# Designing a minibinder against glycine cleavage system H protein

A lysine on an exposed loop is the landmark of this site: in our target, glycine cleavage system H protein, it is the residue that carries the lipoyl cofactor. The binder has 74 residues and two helices.

Target: MLQRFSGIFGSSTSSFTRALAQVLRFSESHEFVRADGDKGVIGITDFAQSHLGELVFVEVPELGSKFEKNDTVGTLESVKSASDVLAPVSGEVVKINERLTDEPLLVNTSPMDEGWLAEIKLSNVTELEDLMDEAAYAEFCKHEEH

Starting binder: QSEEKRILLKMMEELAEMMFAKQDEIRALEEELKKAGPGSPAARRAKRKIKILKKEIKALQKKFRAIRRKVKAQ

Predicted complex (target, then binder):
């Protein structure tokens, strides 16, 4: 596959590579968004689940609901505490993880895989640029431990 | 007062343990489903058990949250 300026071959290589790349971003309130174009899967991080403890209840957002960045989109409850999940980016809920109503522990055991909360259609993709990448988030978490 | 709160917190812990055990049962039954032939008697039994367990978990969650509200009101 050649450069995009060397005709179709270069262009195809560039487009294919970008189509496979996902963007993973993190908020200061410990939510993640894994975006592919204007769609993103959201949930909480391993840092967040470990500090909350084992969950007994998860409230996922309503399908079709619209929200802005930092709106509450869900609720997590453990024996120790209850916490809100904040939207890392603005958008509309297009899919929900219905397993979490019966299996809250998926958030603890597999927060960024099976324990995802919702898929959203992003209303402002540029908001991803304001979130931390993986390296910045790792550094952020070190300073929160005291 | 503080004895009542202690009893309520212990009830919440017991409810949580019951819910965790039922989720473990669901995971085990899901593994049985993967091994069973589609539409087999074993698959049908596993699906029925999973449905019952999910209903039981929802009932326990409601009870847990009601007790938490009682604790927070104190």
């Amino acid at each position: 596959m050649l450069q995009r300026f060397s005709g179709i071959f270069g262009s195809s290589t560039s487009s294919f590579t970008r189509a496979l790349a996902q963007v993973l971003r993190f908020s200061e309130s410990h939510e993640f968004v894994r975006a592919d174009g204007d769609k993103g899967v959201i949930g909480i991080t391993d840092f967040a689940q470990s500090h909350l403890g084992e969950l007994v209840f998860v409230e996922v957002p309503e399908l079709g609901s619209k929200f802005e960045k930092n709106d509450t989109v869900g609720t997590l409850e453990s024996v120790k505490s209850a916490s809100d999940v904040l939207a890392p980016v603005s958008g509309e809920v297009v899919k929900i993880n219905e397993r979490l109503t019966d299996e809250p522990l998926l958030v603890n055991t597999s927060p960024m895989d099976e324990g995802w909360l919702a898929e959203i259609k992003l209303s402002n993709v540029t908001e991803l640029e304001d979130l931390m990448d993986e390296a910045a988030y790792a550094e952020f978490c070190k300073h929160e431990e005291h | 007062q503080s004895e009542e709160k202690r009893i309520l917190l212990k009830m919440m812990e017991e409810l949580a343990e019951m819910m965790f055990a039922k989720q473990d049962e669901i995971r085990a039954l899901e593994e049985e489903l993967k091994k069973a032939g589609p539409g087999s008697p074993a698959a049908r039994r596993a699906k029925r058990k999973i449905k019952i367990l999910k209903k039981e978990i929802k009932a326990l969650q409601k009870k847990f949250r009601a007790i938490r509200r009682k604790v927070k009101a104190q």

Every structure here is predicted, and every outcome is computed from such structures rather than measured.

Near that lysine, Lys80, the target presents hydrophobic Val56, Phe57, Val79 and Leu105 among acidic Glu54, Glu77, Asp102 and Glu103. The binder's first helix lies against target Glu54, Val56 and Leu105, while its second runs from Asp102 past Phe57 to Glu77.

Each round makes several binder substitutions together in the best design so far and is compared with that design.

## Round 1: Lys58→His, Phe64→Tyr, Arg65→Asn

All three positions are on the second helix. Lys58 grazes target Thr101 and Asp102, Phe64 rests on Val56 and Val79, and Arg65 lies against Phe57 while forming a salt bridge with Glu77.

Predicted binding is far weaker, and the starting design stays. No reliable pose emerges, so we cannot read new contacts. Asparagine is short and neutral, which makes loss of the Glu77 bridge one plausible cause.

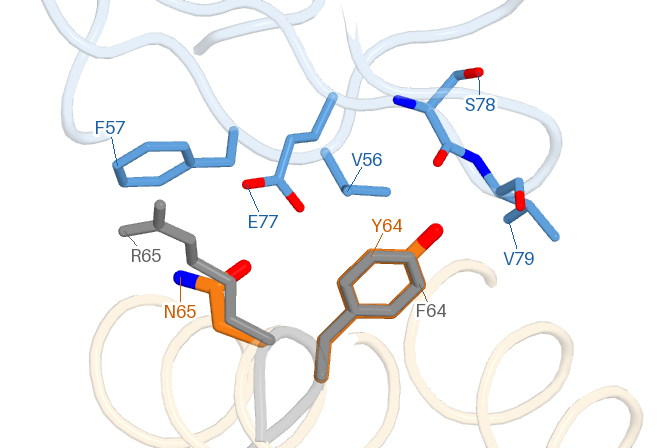
Phe64→Tyr and Arg65→Asn are overlaid on the earlier pose near target Val56, Phe57, Glu77 and Val79, with old side chains gray, new ones orange and target residues blue. Dashes in these pictures mark polar contacts in a single prediction; the text follows the consensus of the predictions, so the two can differ.

## Round 2: Phe20→Ile, Lys58→Arg

Phe20, on the first helix, contacts target Glu54, Val56 and Leu105. Lys58 only brushes Thr101 and Asp102.

The pair is predicted to improve binding, and both substitutions are carried forward. The smaller Ile20 keeps Glu54 and Leu105 but leaves Val56, while Arg58 forms a salt bridge with Asp102. Arginine's long reach to that acid may explain the gain, though the two effects cannot be separated.

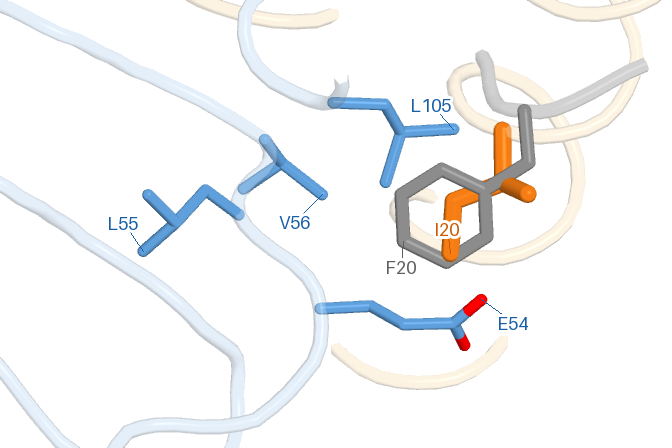
Phe20→Ile is shown beside target Glu54, Val56 and Leu105.

## Round 3: Asp24→Ile, Arg65→Asn

Asp24, on the first helix, hardly reaches target Leu105, whereas Arg65 engages both Phe57 and Glu77.

The variant underperforms badly in silico and is dropped. Ile24 remains marginal, and Asn65 only skims Phe57 and Glu77. Binder Arg68 also loses its hydrogen bonds to the backbone of target Val79 and Ser81, suggesting that Arg65 helps hold its neighbor in place.

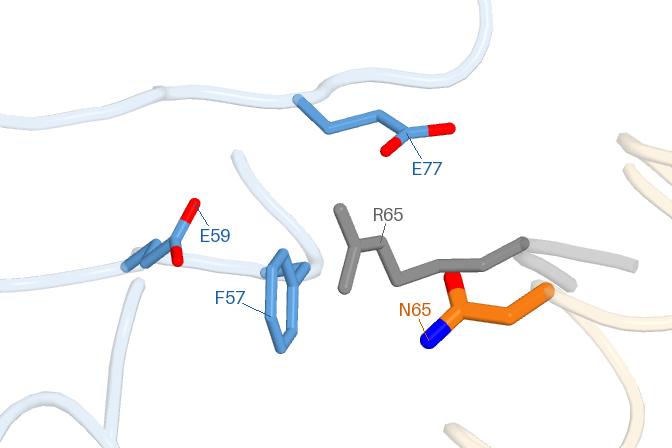
Arg65→Asn is shown with target Phe57, Glu59 and Glu77.

## Round 4: Lys54→Arg, Arg65→Val

Binder Lys54, on the second helix, leans on target Asp102. Arg65 spans Phe57 and Glu77.

The predicted effect is strongly negative, so neither is kept. Arg54 preserves the Asp102 contact, but Val65 makes no lasting contact, and binder Arg68 lets go of target Ser81. Valine probably lacks both the length and the charge for this spot.

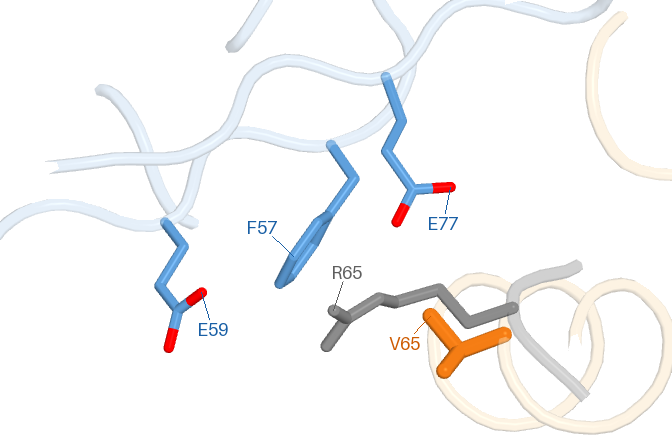
Arg65→Val appears opposite target Phe57, Glu59 and Glu77.

## Round 5: Met11→Arg, Met19→Ile, Lys54→Met

On the first helix, Met11 stays clear of the target and Met19 touches target Val56. Binder Lys54 touches Asp102.

Predicted binding is essentially unchanged, and the round 2 design stays. Each replacement mirrors the old contacts, and binder Ile20 now reaches Val56. A positive charge at binder position 54 appears dispensable, at least in this combination.

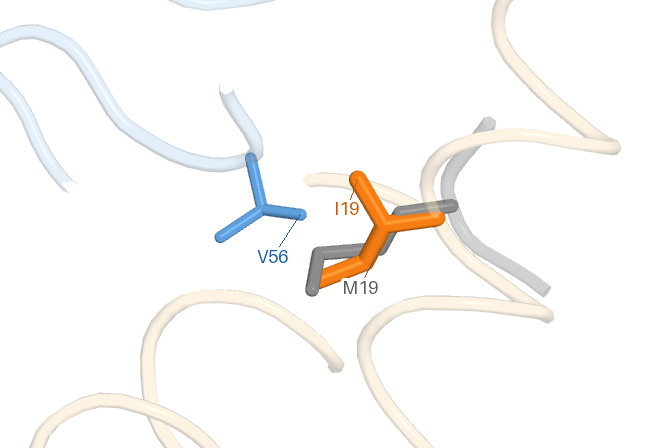
Met19→Ile is shown against target Val56.

## Round 6: Lys54→Asn, Arg65→Phe

These substitutions alter the binder's contacts with target Asp102 (Lys54) and with Phe57 and Glu77 (Arg65).

They are predicted to impair binding severely and are discarded. The model finds no dependable placement. An aromatic ring could in principle stack on Phe57, but it cannot supply arginine's charge to Glu77, which may be the problem.

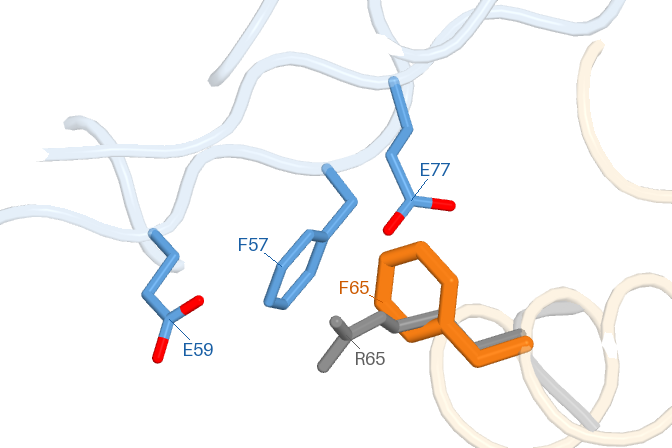
Arg65→Phe is overlaid on the earlier pose near target Phe57, Glu59 and Glu77.

## Round 7: Arg65→Tyr, Arg68→Tyr

Both arginines form salt bridges with target Glu77, and Arg65 also lies on Phe57. Arg68, a turn further along the second helix, touches Ala82 and hydrogen-bonds to the backbone of Ser78, Val79 and Ser81.

Predicted binding is much weaker, and the arginines stay. The pose is too uncertain to inspect. Tyrosine's neutral hydroxyl is probably a poor replacement for a charged group that donates hydrogen bonds in several directions.

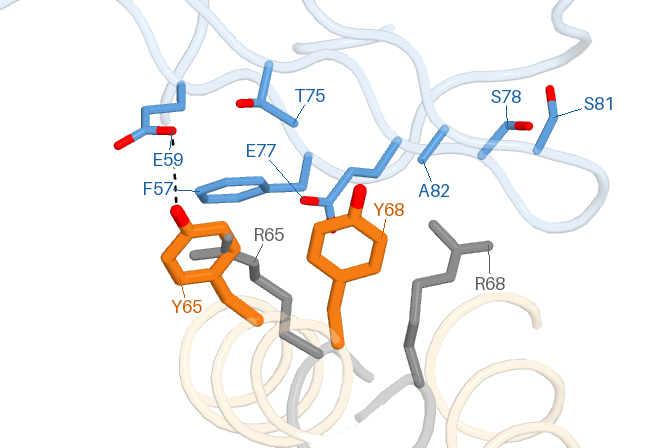
Arg65→Tyr and Arg68→Tyr are shown with target Phe57, Glu77, Ser78, Ser81 and Ala82.

## Round 8: Gln1→Leu, Met19→Ile, Asp24→Arg

Gln1, at the binder's tip, makes no stable contact. Met19 sits on target Val56, and Asp24 just grazes Leu105.

This variant outperforms the best design so far in silico, and all three substitutions are carried forward. Leu1 remains free, Ile19 keeps Val56, and Arg24 gains a salt bridge with target Glu54. Binder Ile20 shifts from Leu105 to Val56, and Gln23 adds a hydrogen bond to the backbone of target Leu55.

Since Met19→Ile was also part of the neutral round 5, the likeliest contributor is the switch from acid to base near target Glu54.

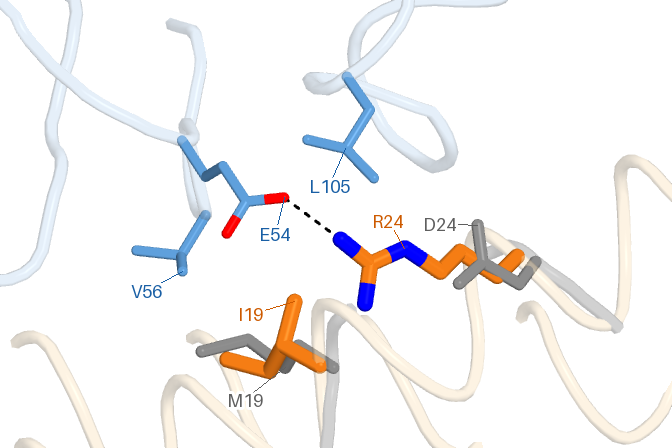
Met19→Ile and Asp24→Arg are shown with target Glu54, Val56 and Leu105.

## Round 9: Ile26→Trp, Phe64→Tyr

Ile26, on the first helix, meets target Glu103. Phe64 covers Val56 and Val79.

The predicted effect is large and negative, so the round 8 design stays. Trp26 spreads onto Asp102, but binder Glu30 loses its salt bridge with target Arg99. Tyr64 trades Val79 for Glu77 and a backbone hydrogen bond to Ser78. Either larger side chain could be disturbing the fit.

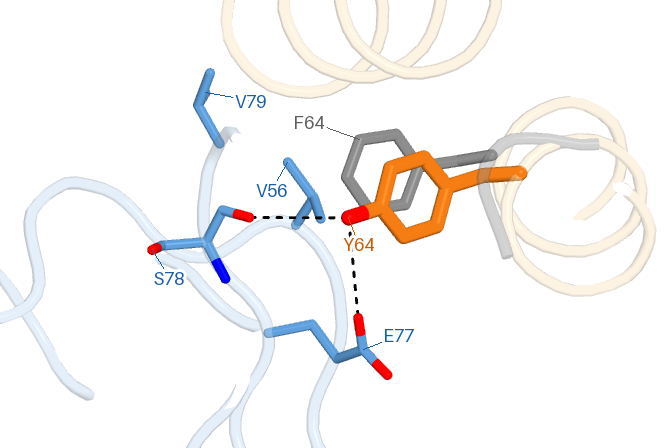
Phe64→Tyr is shown among target Val56, Glu77, Ser78 and Val79.

## Round 10: Ile20→Tyr, Lys54→Ser, Phe64→Tyr

Ile20 contacts target Glu54 and Val56, binder Lys54 contacts Asp102, and Phe64 contacts Val56 and Val79.

Predicted binding falls sharply, and none is retained. Yet each new hydroxyl-bearing residue makes hydrogen bonds: Tyr20 to the backbone of target Glu54, Ser54 to Asp102, and Tyr64 to the backbone of Ser78 and Val79. These may not repay the cost of burying polar groups, or the loss of binder Arg24's salt bridge.

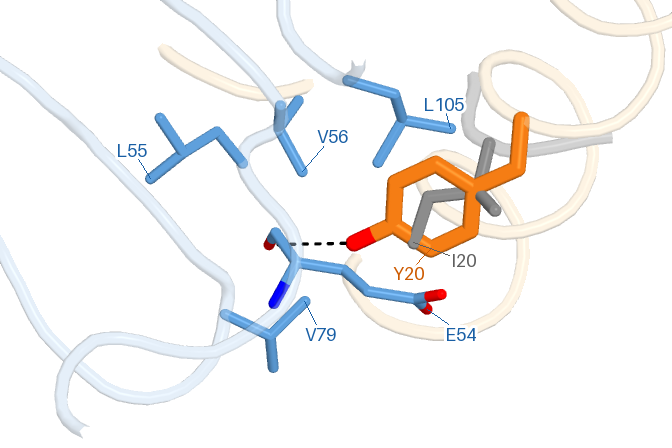
Ile20→Tyr is shown near target Glu54, Val56 and Leu105.

## Round 11: Ile20→Tyr, Gln23→Val, Arg68→Tyr

Ile20 lies on target Glu54 and Val56. Gln23 fits against Glu103, Pro104 and Leu105 and hydrogen-bonds to the backbone of Leu55 and Leu105. Arg68 holds Glu77 and the backbone around Val79.

The combination underperforms by a wide margin in silico and is set aside. No trustworthy pose is found. Valine's side chain cannot hydrogen-bond and tyrosine lacks arginine's charge, so both helices may lose an anchor.

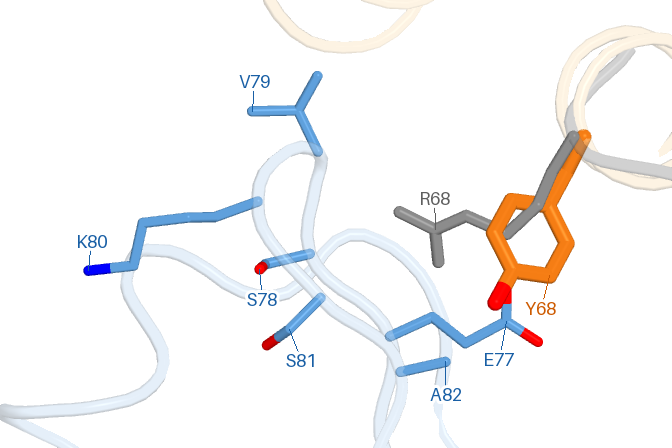
Arg68→Tyr is overlaid on the earlier pose near target Glu77, Ser78, Val79 and Ser81.

## Round 12: Glu13→Gln, Arg68→His

Glu13, on the first helix, is at the edge of target Val79. Arg68 ties Glu77 to the nearby backbone.

The predicted effect is negative, and both are left behind. Gln13 settles onto Val79. His68 hydrogen-bonds to Glu77 but makes neither the salt bridge nor the backbone bonds, probably because it is shorter and mostly uncharged.

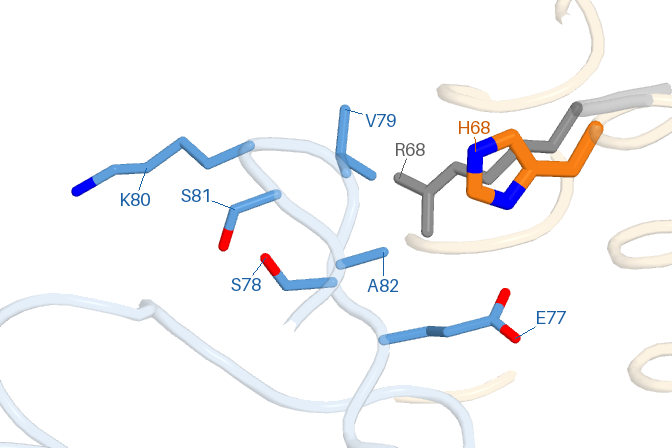
His replaces Arg68 beside target Glu77, Ser78, Val79 and Ser81.

## Round 13: Ile20→Lys, Arg27→Glu

Ile20 touches target Glu54 and Val56. Arg27, on the first helix, pairs with Glu114 but sits near the like-charged Arg99.

These substitutions are predicted to impair binding and are not kept. Lys20 forms a salt bridge with target Glu54, while binder Arg24 loses its own. Glu27 gives up Glu114 and approaches acidic Glu103. The changes seem to relocate one attraction and one repulsion while sacrificing a bridge.

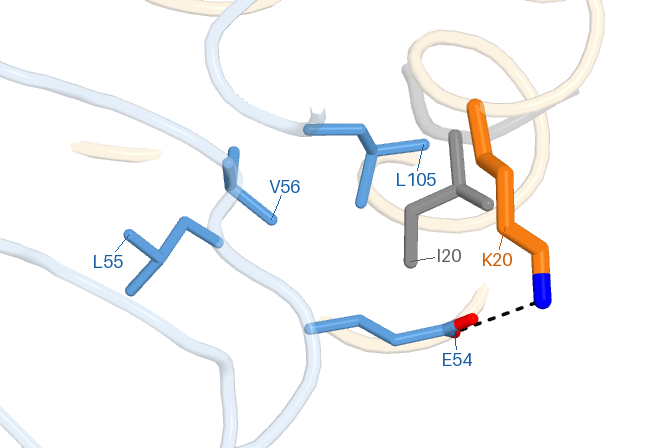
Ile20→Lys is shown with target Glu54, Val56 and Leu105.

## Round 14: Gln61→Leu, Phe64→Leu, Arg68→Glu

Gln61, on the second helix, touches target Phe57 and hydrogen-bonds to the backbone of Val56 and Thr101. Phe64 covers Val56 and Val79, and Arg68 pairs with Glu77.

Predicted binding is far weaker, and the variant is rejected. It has no convincing pose. Lost hydrogen bonding, reduced packing and an acid facing Glu77 could all contribute.

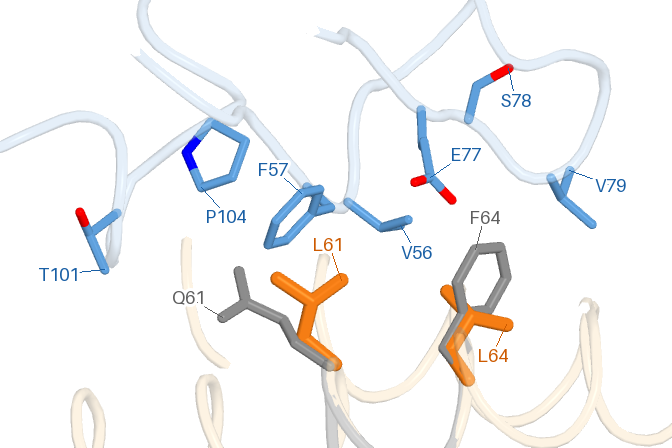
Gln61→Leu and Phe64→Leu are overlaid on the earlier pose near target Val56, Phe57, Val79 and Thr101.

## Round 15: Glu13→Phe, Ile20→Gln, Arg24→Glu

Glu13 skirts target Val79, Ile20 rests on Glu54 and Val56, and Arg24 pairs with Glu54.

The predicted effect is heavily negative, so the best design so far stands. Phe13 reaches Val79, but Gln20 touches only Leu105 and Glu24 has no lasting partner. Losing the bridge to target Glu54 is a likely cause, consistent with round 8.

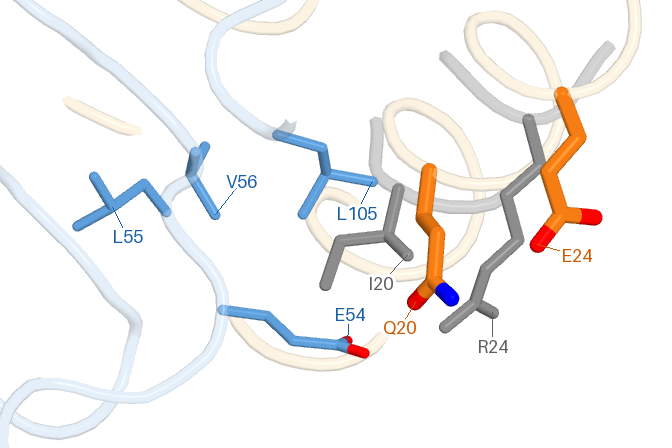
Ile20→Gln and Arg24→Glu are shown near target Glu54, Val56 and Leu105.

## Round 16: Lys54→Glu, Phe64→Leu

Binder Lys54 lies against target Asp102, and Phe64 spans Val56 and Val79.

In silico, the variant greatly underperforms and is dropped. The new glutamate puts a like charge beside Asp102, and Leu64 reaches Val56 but not Val79. Either could be responsible, and a new salt bridge between binder Glu13 and target Lys80 does not compensate.

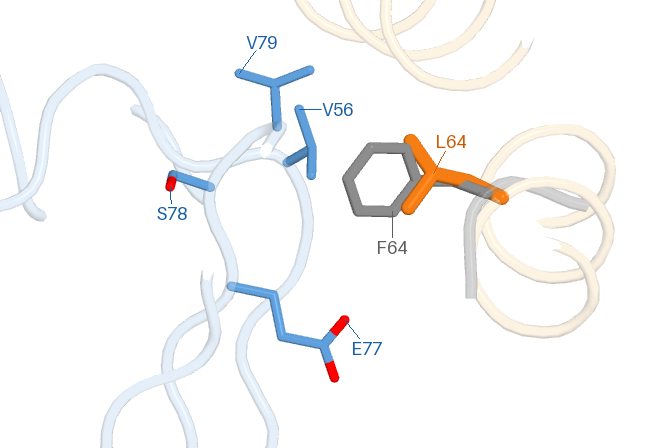
Phe64→Leu is shown with target Val56 and Val79.

## Round 17: Ile20→Met, Phe64→Ala

Both old side chains touch target Val56, with Ile20 also on Glu54 and Phe64 on Val79.

The pair is predicted to impair binding greatly, and neither is adopted. Met20 moves from Val56 to Leu105, Ala64 loses steady contact, and binder Arg24 parts from target Glu54. Uncovering the hydrophobic valine patch probably accounts for much of the loss.

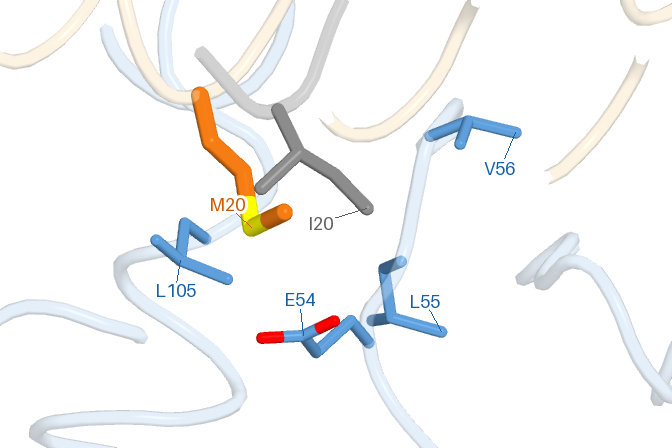
Ile20→Met is shown beside target Glu54, Val56 and Leu105.

## Round 18: Ala46→Leu, Lys54→Gln, Arg68→Asn

Ala46, on the second helix, is away from the interface. Binder Lys54 meets target Asp102, and Arg68 holds Glu77 and the adjoining backbone.

Predicted binding is weaker, and the substitutions are not kept. Leu46 stays out of contact and Gln54 preserves the Asp102 contact. Asn68 scarcely reaches Glu77, making it the probable cause.

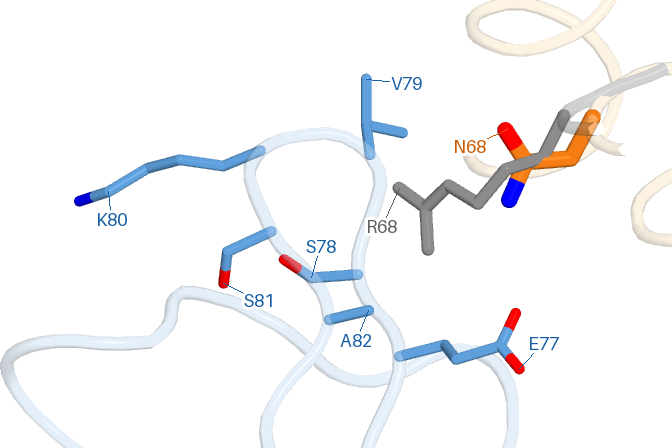
Arg68→Asn is shown opposite target Glu77, Ser78, Val79 and Ser81.

## The final design

The best design overall comes from round 8 and carries Gln1→Leu, Met19→Ile, Phe20→Ile, Asp24→Arg and Lys58→Arg. Its interface is modelled with confidence, and its predicted binding is stronger than that of the start.

Final binder: LSEEKRILLKMMEELAEMIIAKQREIRALEEELKKAGPGSPAARRAKRKIKILKKEIRALQKKFRAIRRKVKAQ

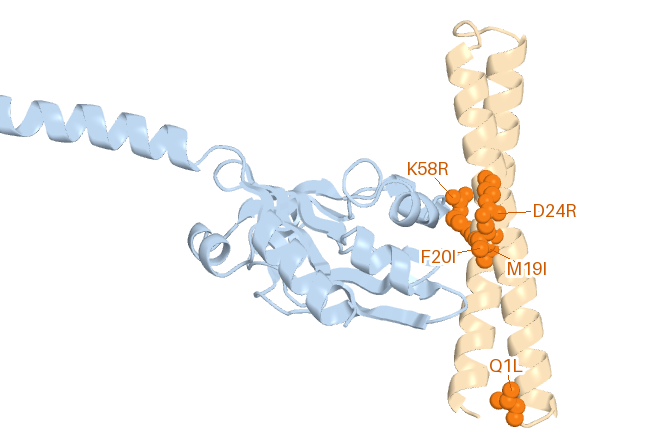
The final complex shows the target in pale blue and the binder in pale orange, with side chains that differ from the start as orange spheres.

## What this target wants

The predictions favor long, positive side chains facing the target's acids. Binder Arg65 and Arg68 converge on Glu77, with Arg65 also lying on Phe57 and Arg68 bonding to the nearby backbone. Every variant replacing either fares worse in silico. Arg24 and Arg58, both introduced in improving rounds, extend the pattern to target Glu54 and Asp102.

Between these charges, the predictions favor hydrophobic cover for target Val56 and Val79: phenylalanine at binder position 64, supported by isoleucines at 19 and 20. Binder Gln23 and Gln61 supply backbone hydrogen bonds, although each was replaced only alongside other disruptive changes.

Since no substitution was tested alone, these preferences are inferences. The predictions argue against short, aromatic or acidic replacements for the arginines at Glu77, against tyrosine or smaller residues at binder position 64, and against acids facing target Glu54 or Asp102. They also warn against adding hydrogen bonds at the expense of existing packing and salt bridges.